Researcher: The target is a STAS domain-containing protein from Betaproteobacteria, with this sequence: MYARALFDIIHTSGDQVLQLVLPLQGGADELFASRNTLAVVEDHLLTVAHTLAHLPPVVLLRLPQVDWSGWSALHQALRWKTEPRRDVVWYGVCSLLPATLVLLDKLRVAEPEWFEIQY

The starting design is a 69-residue minibinder: DLKFEIKVVKLMIAFLKKGSDKPLKRGIYFNPKTKDFYYKDGVMTVEEAKKTIKDLEAYLKELEEELAQ

Where does it sit?

Modeller: On a mostly helical site. The binder's first helix lays F4, V8, L11, M12 and F15 along a hydrophobic surface that includes target L18, L22, W90, C94, P98 and V102. Around it, target D15, D67 and K106 form salt bridges with binder K7, R26 and E5, respectively. Every structure and binding outcome here is computed, and none is measured. Each mutant is built on the best design so far, the baseline, and compared with it.

Researcher: The first mutant combines F4I, K10R and R26V. In the first helix, F4 rests on target H11, D15 and L101, and K10 grazes target L22. Loop residue R26 pairs with target D67 and leans on Y91. I'm tempted to drop this one. Would I miss a better binder?

Modeller: No, drop it; predicted binding declines sharply. The mutant has no reliable pose, so its contacts can't tell us which edit is responsible.

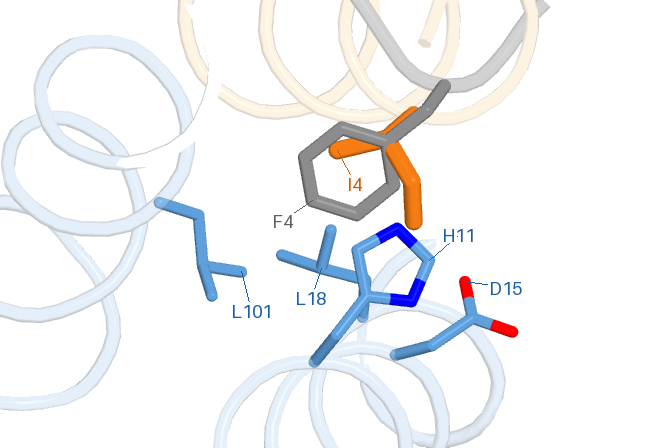
F4I beside target H11, D15, L18 and L101, with the old side chain gray, the new one orange and target residues blue. The close-ups each come from a single predicted structure, whose polar contacts are dashed; a bond that most other predictions lack is treated as absent in the text.

Researcher: R26Y replaces that same arginine, the partner of target D67. Report the expected outcome relative to the baseline.

Modeller: Likely comparable, so the baseline stays. The tyrosine gives up the salt bridge and lies against target D87 and Y91. That packing may compensate, or the bridge may contribute little.

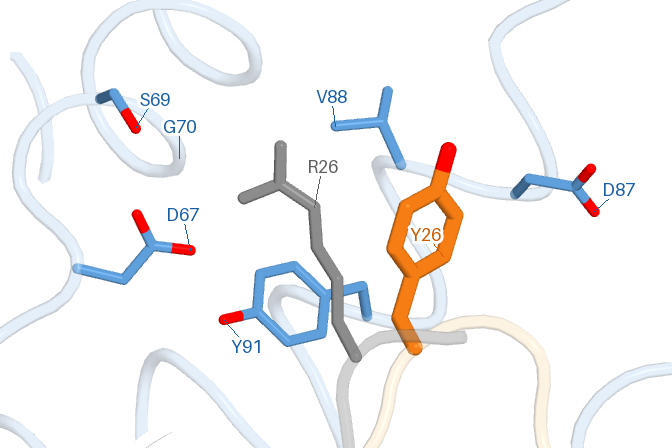
R26Y with target D67, D87 and Y91.

Researcher: Say what R26M, another uncharged replacement beside target D67 and Y91, does to the interaction.

Modeller: Nothing notable; the predicted interaction holds. Methionine only brushes target Y91 and S95, which suggests that this design needs neither the bridge nor close packing here. We keep R26.

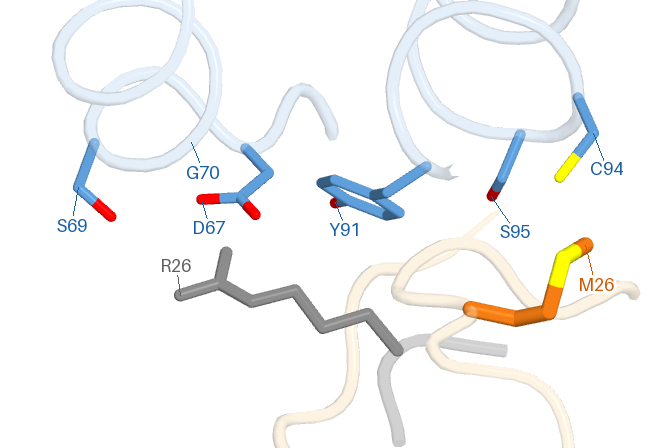
R26M with target D67, Y91 and S95.

Researcher: Binder Y59, in the second helix, makes only glancing contact with target K106. Good or bad for binding: Y59E?

Modeller: Bad, by prediction, and no dependable pose emerges. A glutamate near a lysine might look attractive, and the faint original contact doesn't explain the decline.

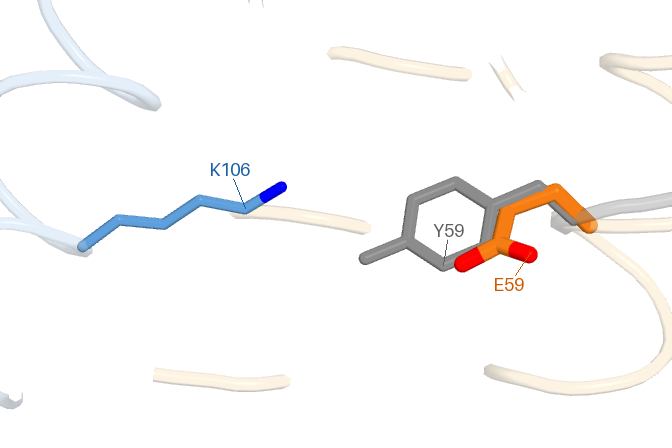
Y59E laid onto the earlier design's pose, beside target K106.

Researcher: Next are K7Y, Y39I and Y59Q together. K7 pairs with target D15 and touches Q19, loop residue Y39 rests on target D67, and Y59 grazes target K106. Would dropping this mutant cost me a better binder?

Modeller: No, binding is expected to decline, and the binder can't be placed with confidence. Losing the bridge to target D15 is a plausible cause, but this mutant also removes Y59 again, and the three effects can't be separated.

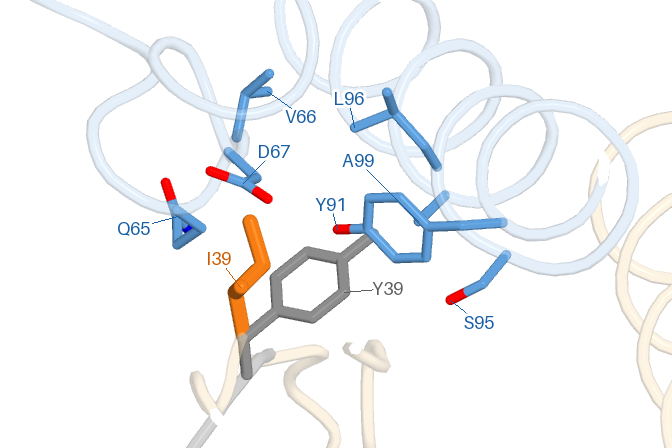
Y39I with target Q65, D67 and Y91.

Researcher: Binder F37, on the second strand, covers target A99 and V102. What is the expected outcome of F37S?

Modeller: Likely impaired relative to the baseline, with no trustworthy pose. A small, polar serine probably can't cover that nonpolar patch as the phenyl ring does.

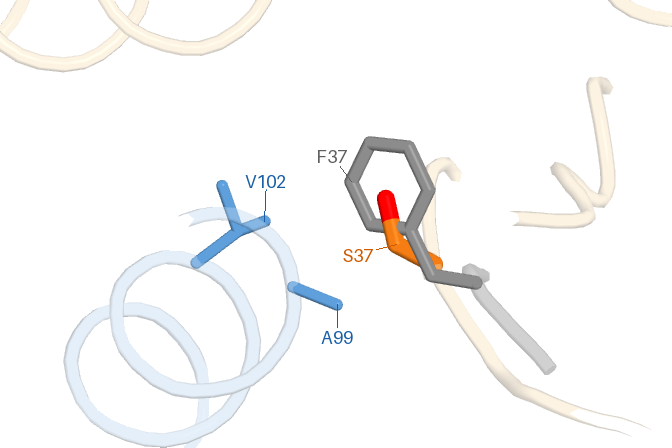
F37S with target A99 and V102.

Researcher: Binder A14, in the first helix, has no steady contact with the target. What does A14K do to the interaction?

Modeller: It tightens it greatly in the prediction, and this mutant becomes the baseline. The lysine hydrogen-bonds to the backbone of target L22, while binder I28 gains contact with target Y91. The likely advantage is reach: a long side chain ending in an amine can find a backbone carbonyl that alanine cannot.

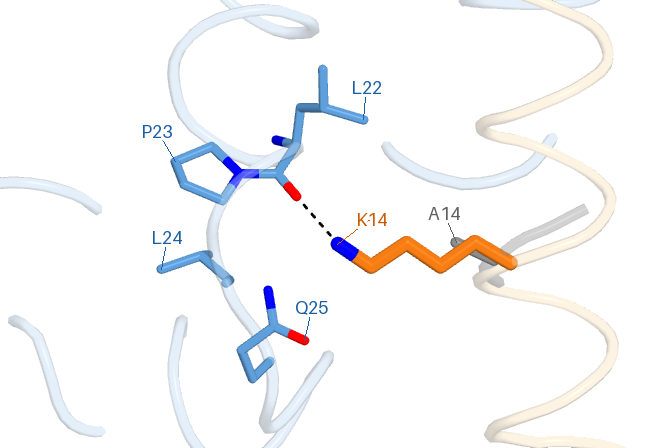
A14K with target L22, P23, L24 and Q25.

Researcher: Its neighbour F15 sits against target V21, G27, W90 and C94. Is F15N good or bad for binding?

Modeller: Bad, as modelled. Asparagine keeps target W90 and C94 but loses V21 and G27. In this baseline, a small amide seems a poor substitute for a ring among mostly hydrophobic neighbours.

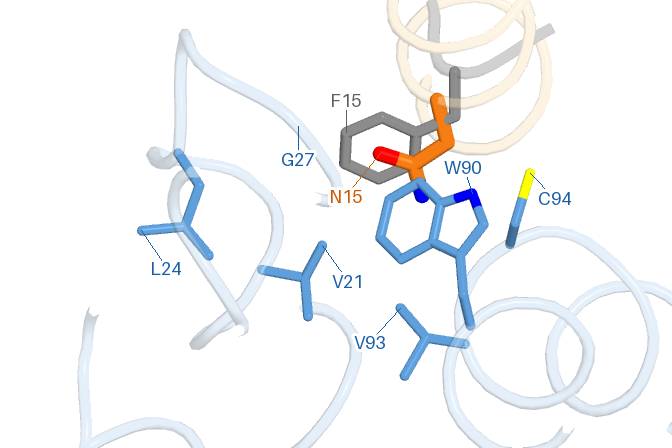
F15N with target V21, G27, W90 and C94.

Researcher: Binder Y39 touches target D67 and shares a backbone-to-backbone hydrogen bond with target Q65. If I drop Y39K, do I miss a better binder?

Modeller: No, predicted binding declines against this baseline. The lysine touches target D67 without forming a salt bridge, and the backbone bond is gone. It apparently gives up one interaction and gets no charge pair in return.

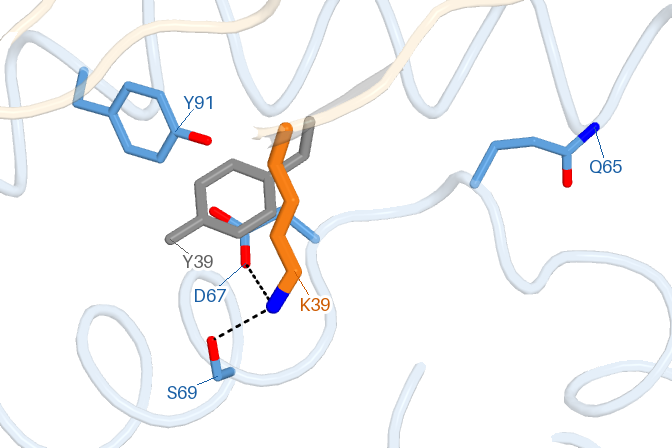
Y39K with target Q65, D67, S69 and Y91.

Researcher: Now K7R, L11V and D36T. K7 pairs with target D15, L11 lies on target L18, L22 and P98, and D36, on the second strand, skims target Q65, L103 and K106. Report the expected outcome.

Modeller: Likely severely impaired. R7 keeps the bridge, V11 loses target P98, and T36 has no lasting contact. Valine branches close to the backbone and suits helices less well than leucine, which makes it a suspect, though this mutant doesn't isolate it.

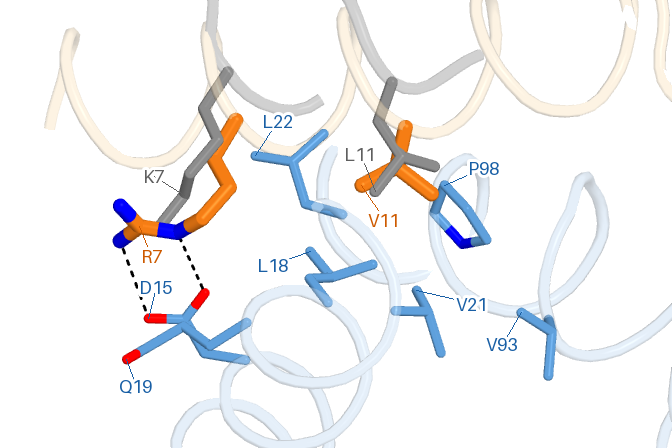
L11V and K7R with target D15, L18, L22 and P98.

Researcher: Say what K7R does alone, at that bridge to target D15.

Modeller: Nothing notable; the modelled interaction holds, and we keep K7. Arginine makes the same bridge, so either positive side chain seems to serve. That points to L11V, D36T or the combination as the cause of the previous decline.

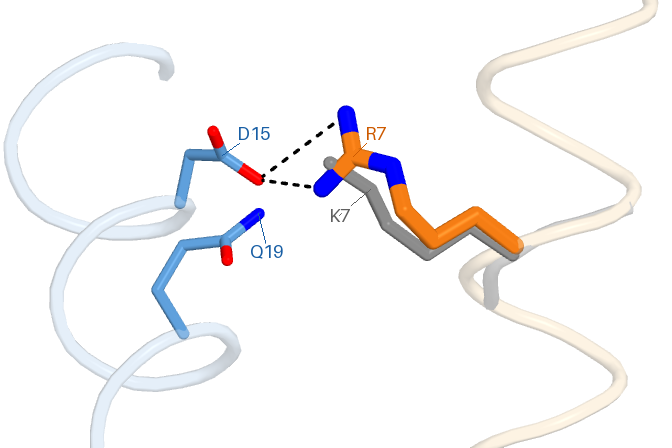
K7R with target D15 and Q19.

Researcher: Take E5R, L11A and L24M. In the first helix, E5 touches target V102 and pairs with K106, while L11 lies on target L18, L22 and P98. Binder L24, in a loop, has no steady contact. Good or bad?

Modeller: Good, by a large predicted margin, and all three edits join A14K in the baseline. R5 bridges to target D105 and lies along V102 and K106. A11 still touches target L18 and L22, and M24 reaches target W90, Y91 and C94. Binder V8 gains target L18 and L101, while K14 trades its hydrogen bond for packing against target L22. Alanine may let the helix settle while methionine extends the hydrophobic contact, but the credit belongs to the set.

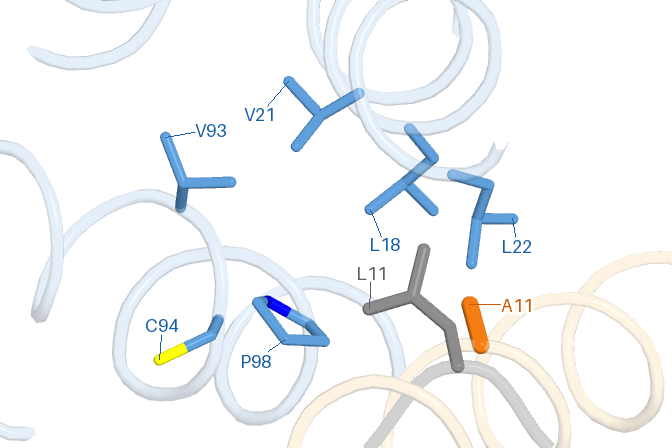
L11A with target L18, V21, L22 and P98.

Researcher: R5K changes the arginine that now spans target V102, D105 and K106. Would leaving it out mean missing a better binder?

Modeller: No, it is predicted to bind about the same, so R5 stays. Lysine keeps only target V102, suggesting that the bridge to D105 is dispensable. New contacts elsewhere, such as binder M12 with target S95, may offset the loss.

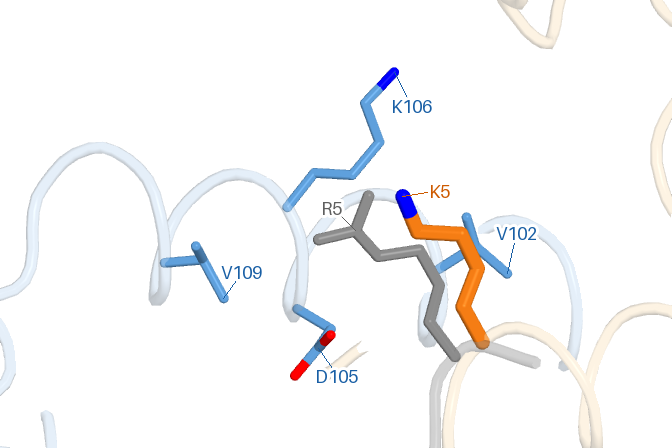
R5K with target V102, D105 and K106.

Researcher: In this baseline, Y39 hydrogen-bonds to the backbone of target Q65 and touches V66 and D67. Report the expected outcome of Y39K here.

Modeller: Likely improved, and it is carried forward. This time the lysine does form a salt bridge with target D67. The same edit hurt before E5R, L11A and L24M, so those changes may position the binder to let the charges pair. An edit's value can depend on the rest of the design.

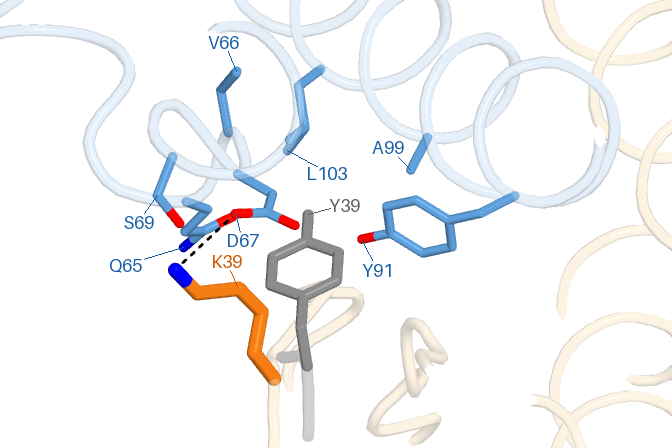
Y39K with target Q65, V66 and D67.

Researcher: Consider A11V, F15H and R26N. A11 touches target L18 and L22. F15 now nestles among target L18, V21, L22, W90, V93 and C94. R26 pairs with target D67, hydrogen-bonds to S69 and leans on Y91. What happens to the interaction?

Modeller: It loosens greatly in the prediction, and the pose shifts. V11 keeps both neighbours, but H15 holds only target W90 and C94, and N26 only target Y91. Lost contacts may contribute, as may the valine, which has now appeared in two much poorer mutants without being tested alone.

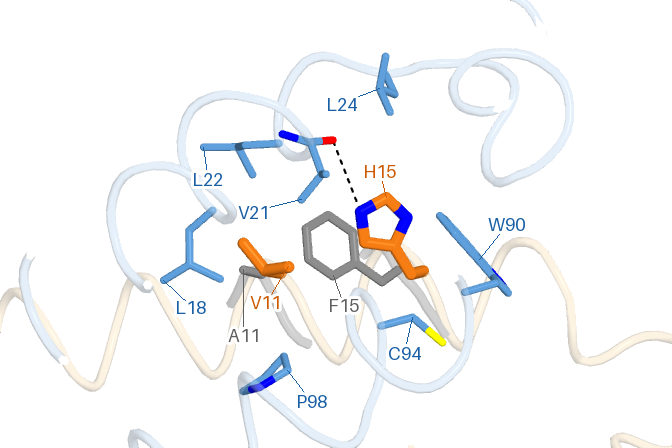
F15H and A11V with target L18, L22, W90 and C94.

Researcher: Next, R5K, F15E and I28K. R5 bridges to target D105, F15 occupies that hydrophobic patch, and loop residue I28 lies on target Y91, S95, L96 and A99. Good or bad?

Modeller: Very bad, by prediction, with no convincing pose. R5K alone was neutral on the previous baseline, so suspicion falls on the other two. Both put a charge against largely nonpolar surface, where shedding its water would be costly.

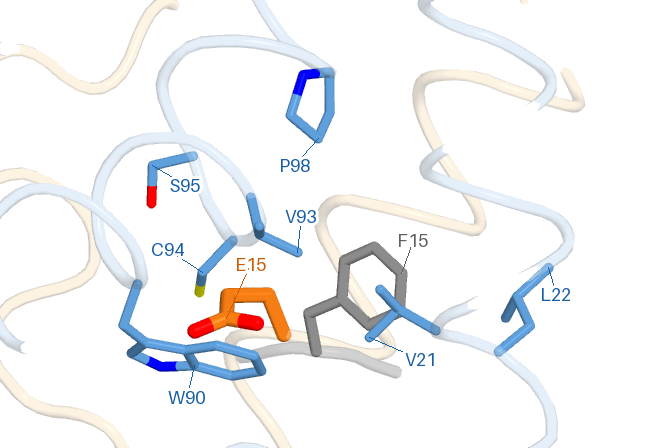
F15E laid onto the earlier design's pose, with target V21, W90, V93 and C94.

Researcher: Binder D36 touches target Q65 and hydrogen-bonds to it. I'm tempted to skip D36K. Would I lose a better binder?

Modeller: No, expected binding is about the same, and the baseline stands. Lysine still touches target Q65, and the backbone of binder F37 picks up a hydrogen bond to it. The sign of the charge seems to matter little beside this neutral partner.

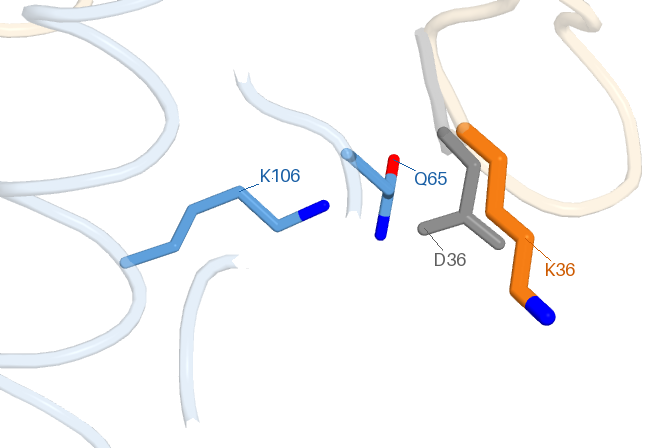
D36K with target Q65 and K106.

Researcher: Now D1H, R5I and M24W. D1, at the binder's tip, grazes target D105 and V109. R5 spans target V102, D105 and K106, and M24 rests on target C94. What outcome is expected?

Modeller: Likely much impaired. H1 hydrogen-bonds to target D105, I5 loses the bridge to it, and W24 reaches target W90 while binder F15 loses that contact. The bulky tryptophan may crowd its neighbours, though no edit is isolated. The lost bridge alone is a weak explanation, since R5K lost it harmlessly.

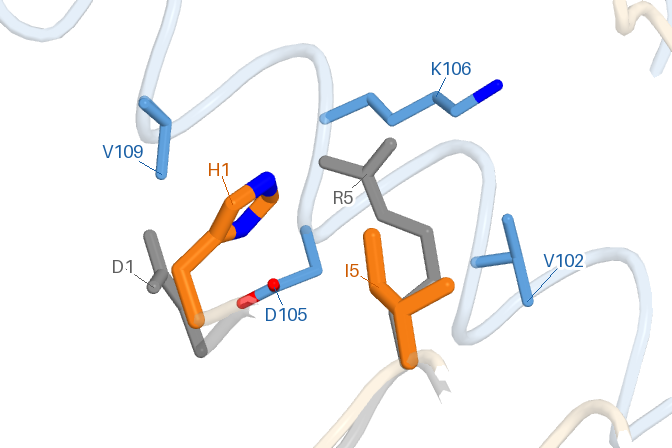
R5I and D1H with target V102, D105, K106 and V109.

Researcher: Say what K7R, F15N and R26A do together. K7 pairs with target D15, F15 fills the patch around target V21 and W90, and R26 engages target D67, S69 and Y91.

Modeller: Nothing notable; the predicted interaction holds, and the baseline is unchanged. R7 keeps its bridge, N15 touches only target C94, and A26 only target Y91. Binder K18 gains a hydrogen bond to the backbone of target V21. F15N hurt earlier, and the contacts don't really explain its tolerance here, but the ring is evidently not required in every context.

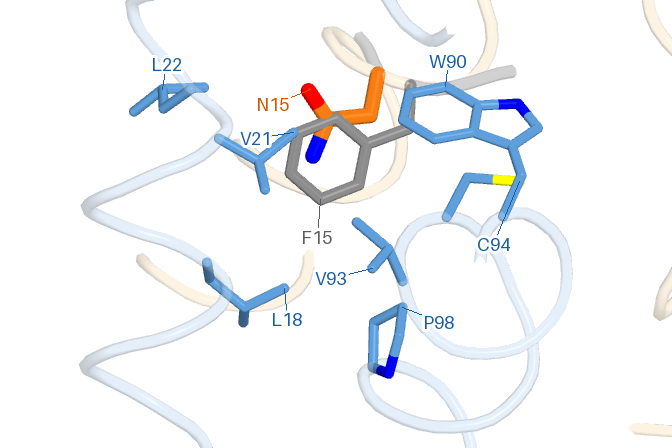
F15N with target L18, V21, W90 and C94.

Researcher: Which design comes out best overall?

Modeller: The one carrying E5R, L11A, A14K, L24M and Y39K. It has a confidently modelled interface and is predicted to bind far better than the start: DLKFRIKVVKAMIKFLKKGSDKPMKRGIYFNPKTKDFYKKDGVMTVEEAKKTIKDLEAYLKELEEELAQ

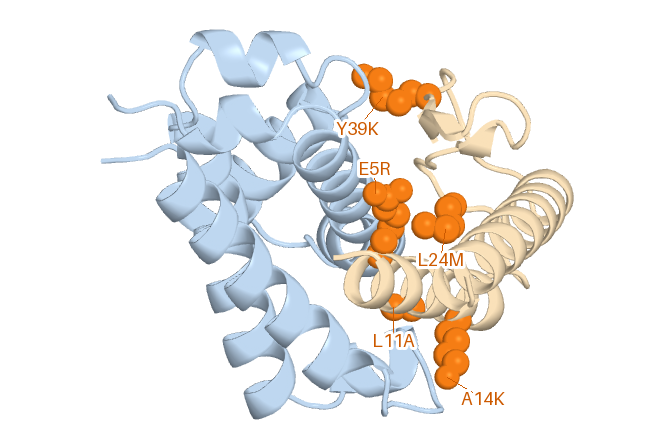
The whole final complex, with the target pale blue, the binder pale orange and side chains that differ from the start as orange spheres.

Researcher: So what does this target want from a binder?

Modeller: The predictions favor a helix with a nonpolar face, here F4, V8, A11, M12 and F15, over target L18, L22, W90, C94, P98 and L101. Hydrophobic I28 and F37 on the binder extend that cover around target A99. At the edges, they favor lysine at binder position 14, the clearest single gain, and a positive side chain at 7 facing target D15. Arginine at 5, alanine at 11 and methionine at 24 are favored as a set, with lysine also acceptable at 5. Once those are present, lysine at 39 helps, probably by pairing with target D67. Binder positions 26 and 36 tolerate quite different side chains.

The predictions argue against serine at 37 and glutamate at 59, and usually against a polar replacement for F15. Valine at 11, charges at 15 or 28 and tryptophan at 24 also deserve caution, although the evidence against them comes only from mutants with several edits.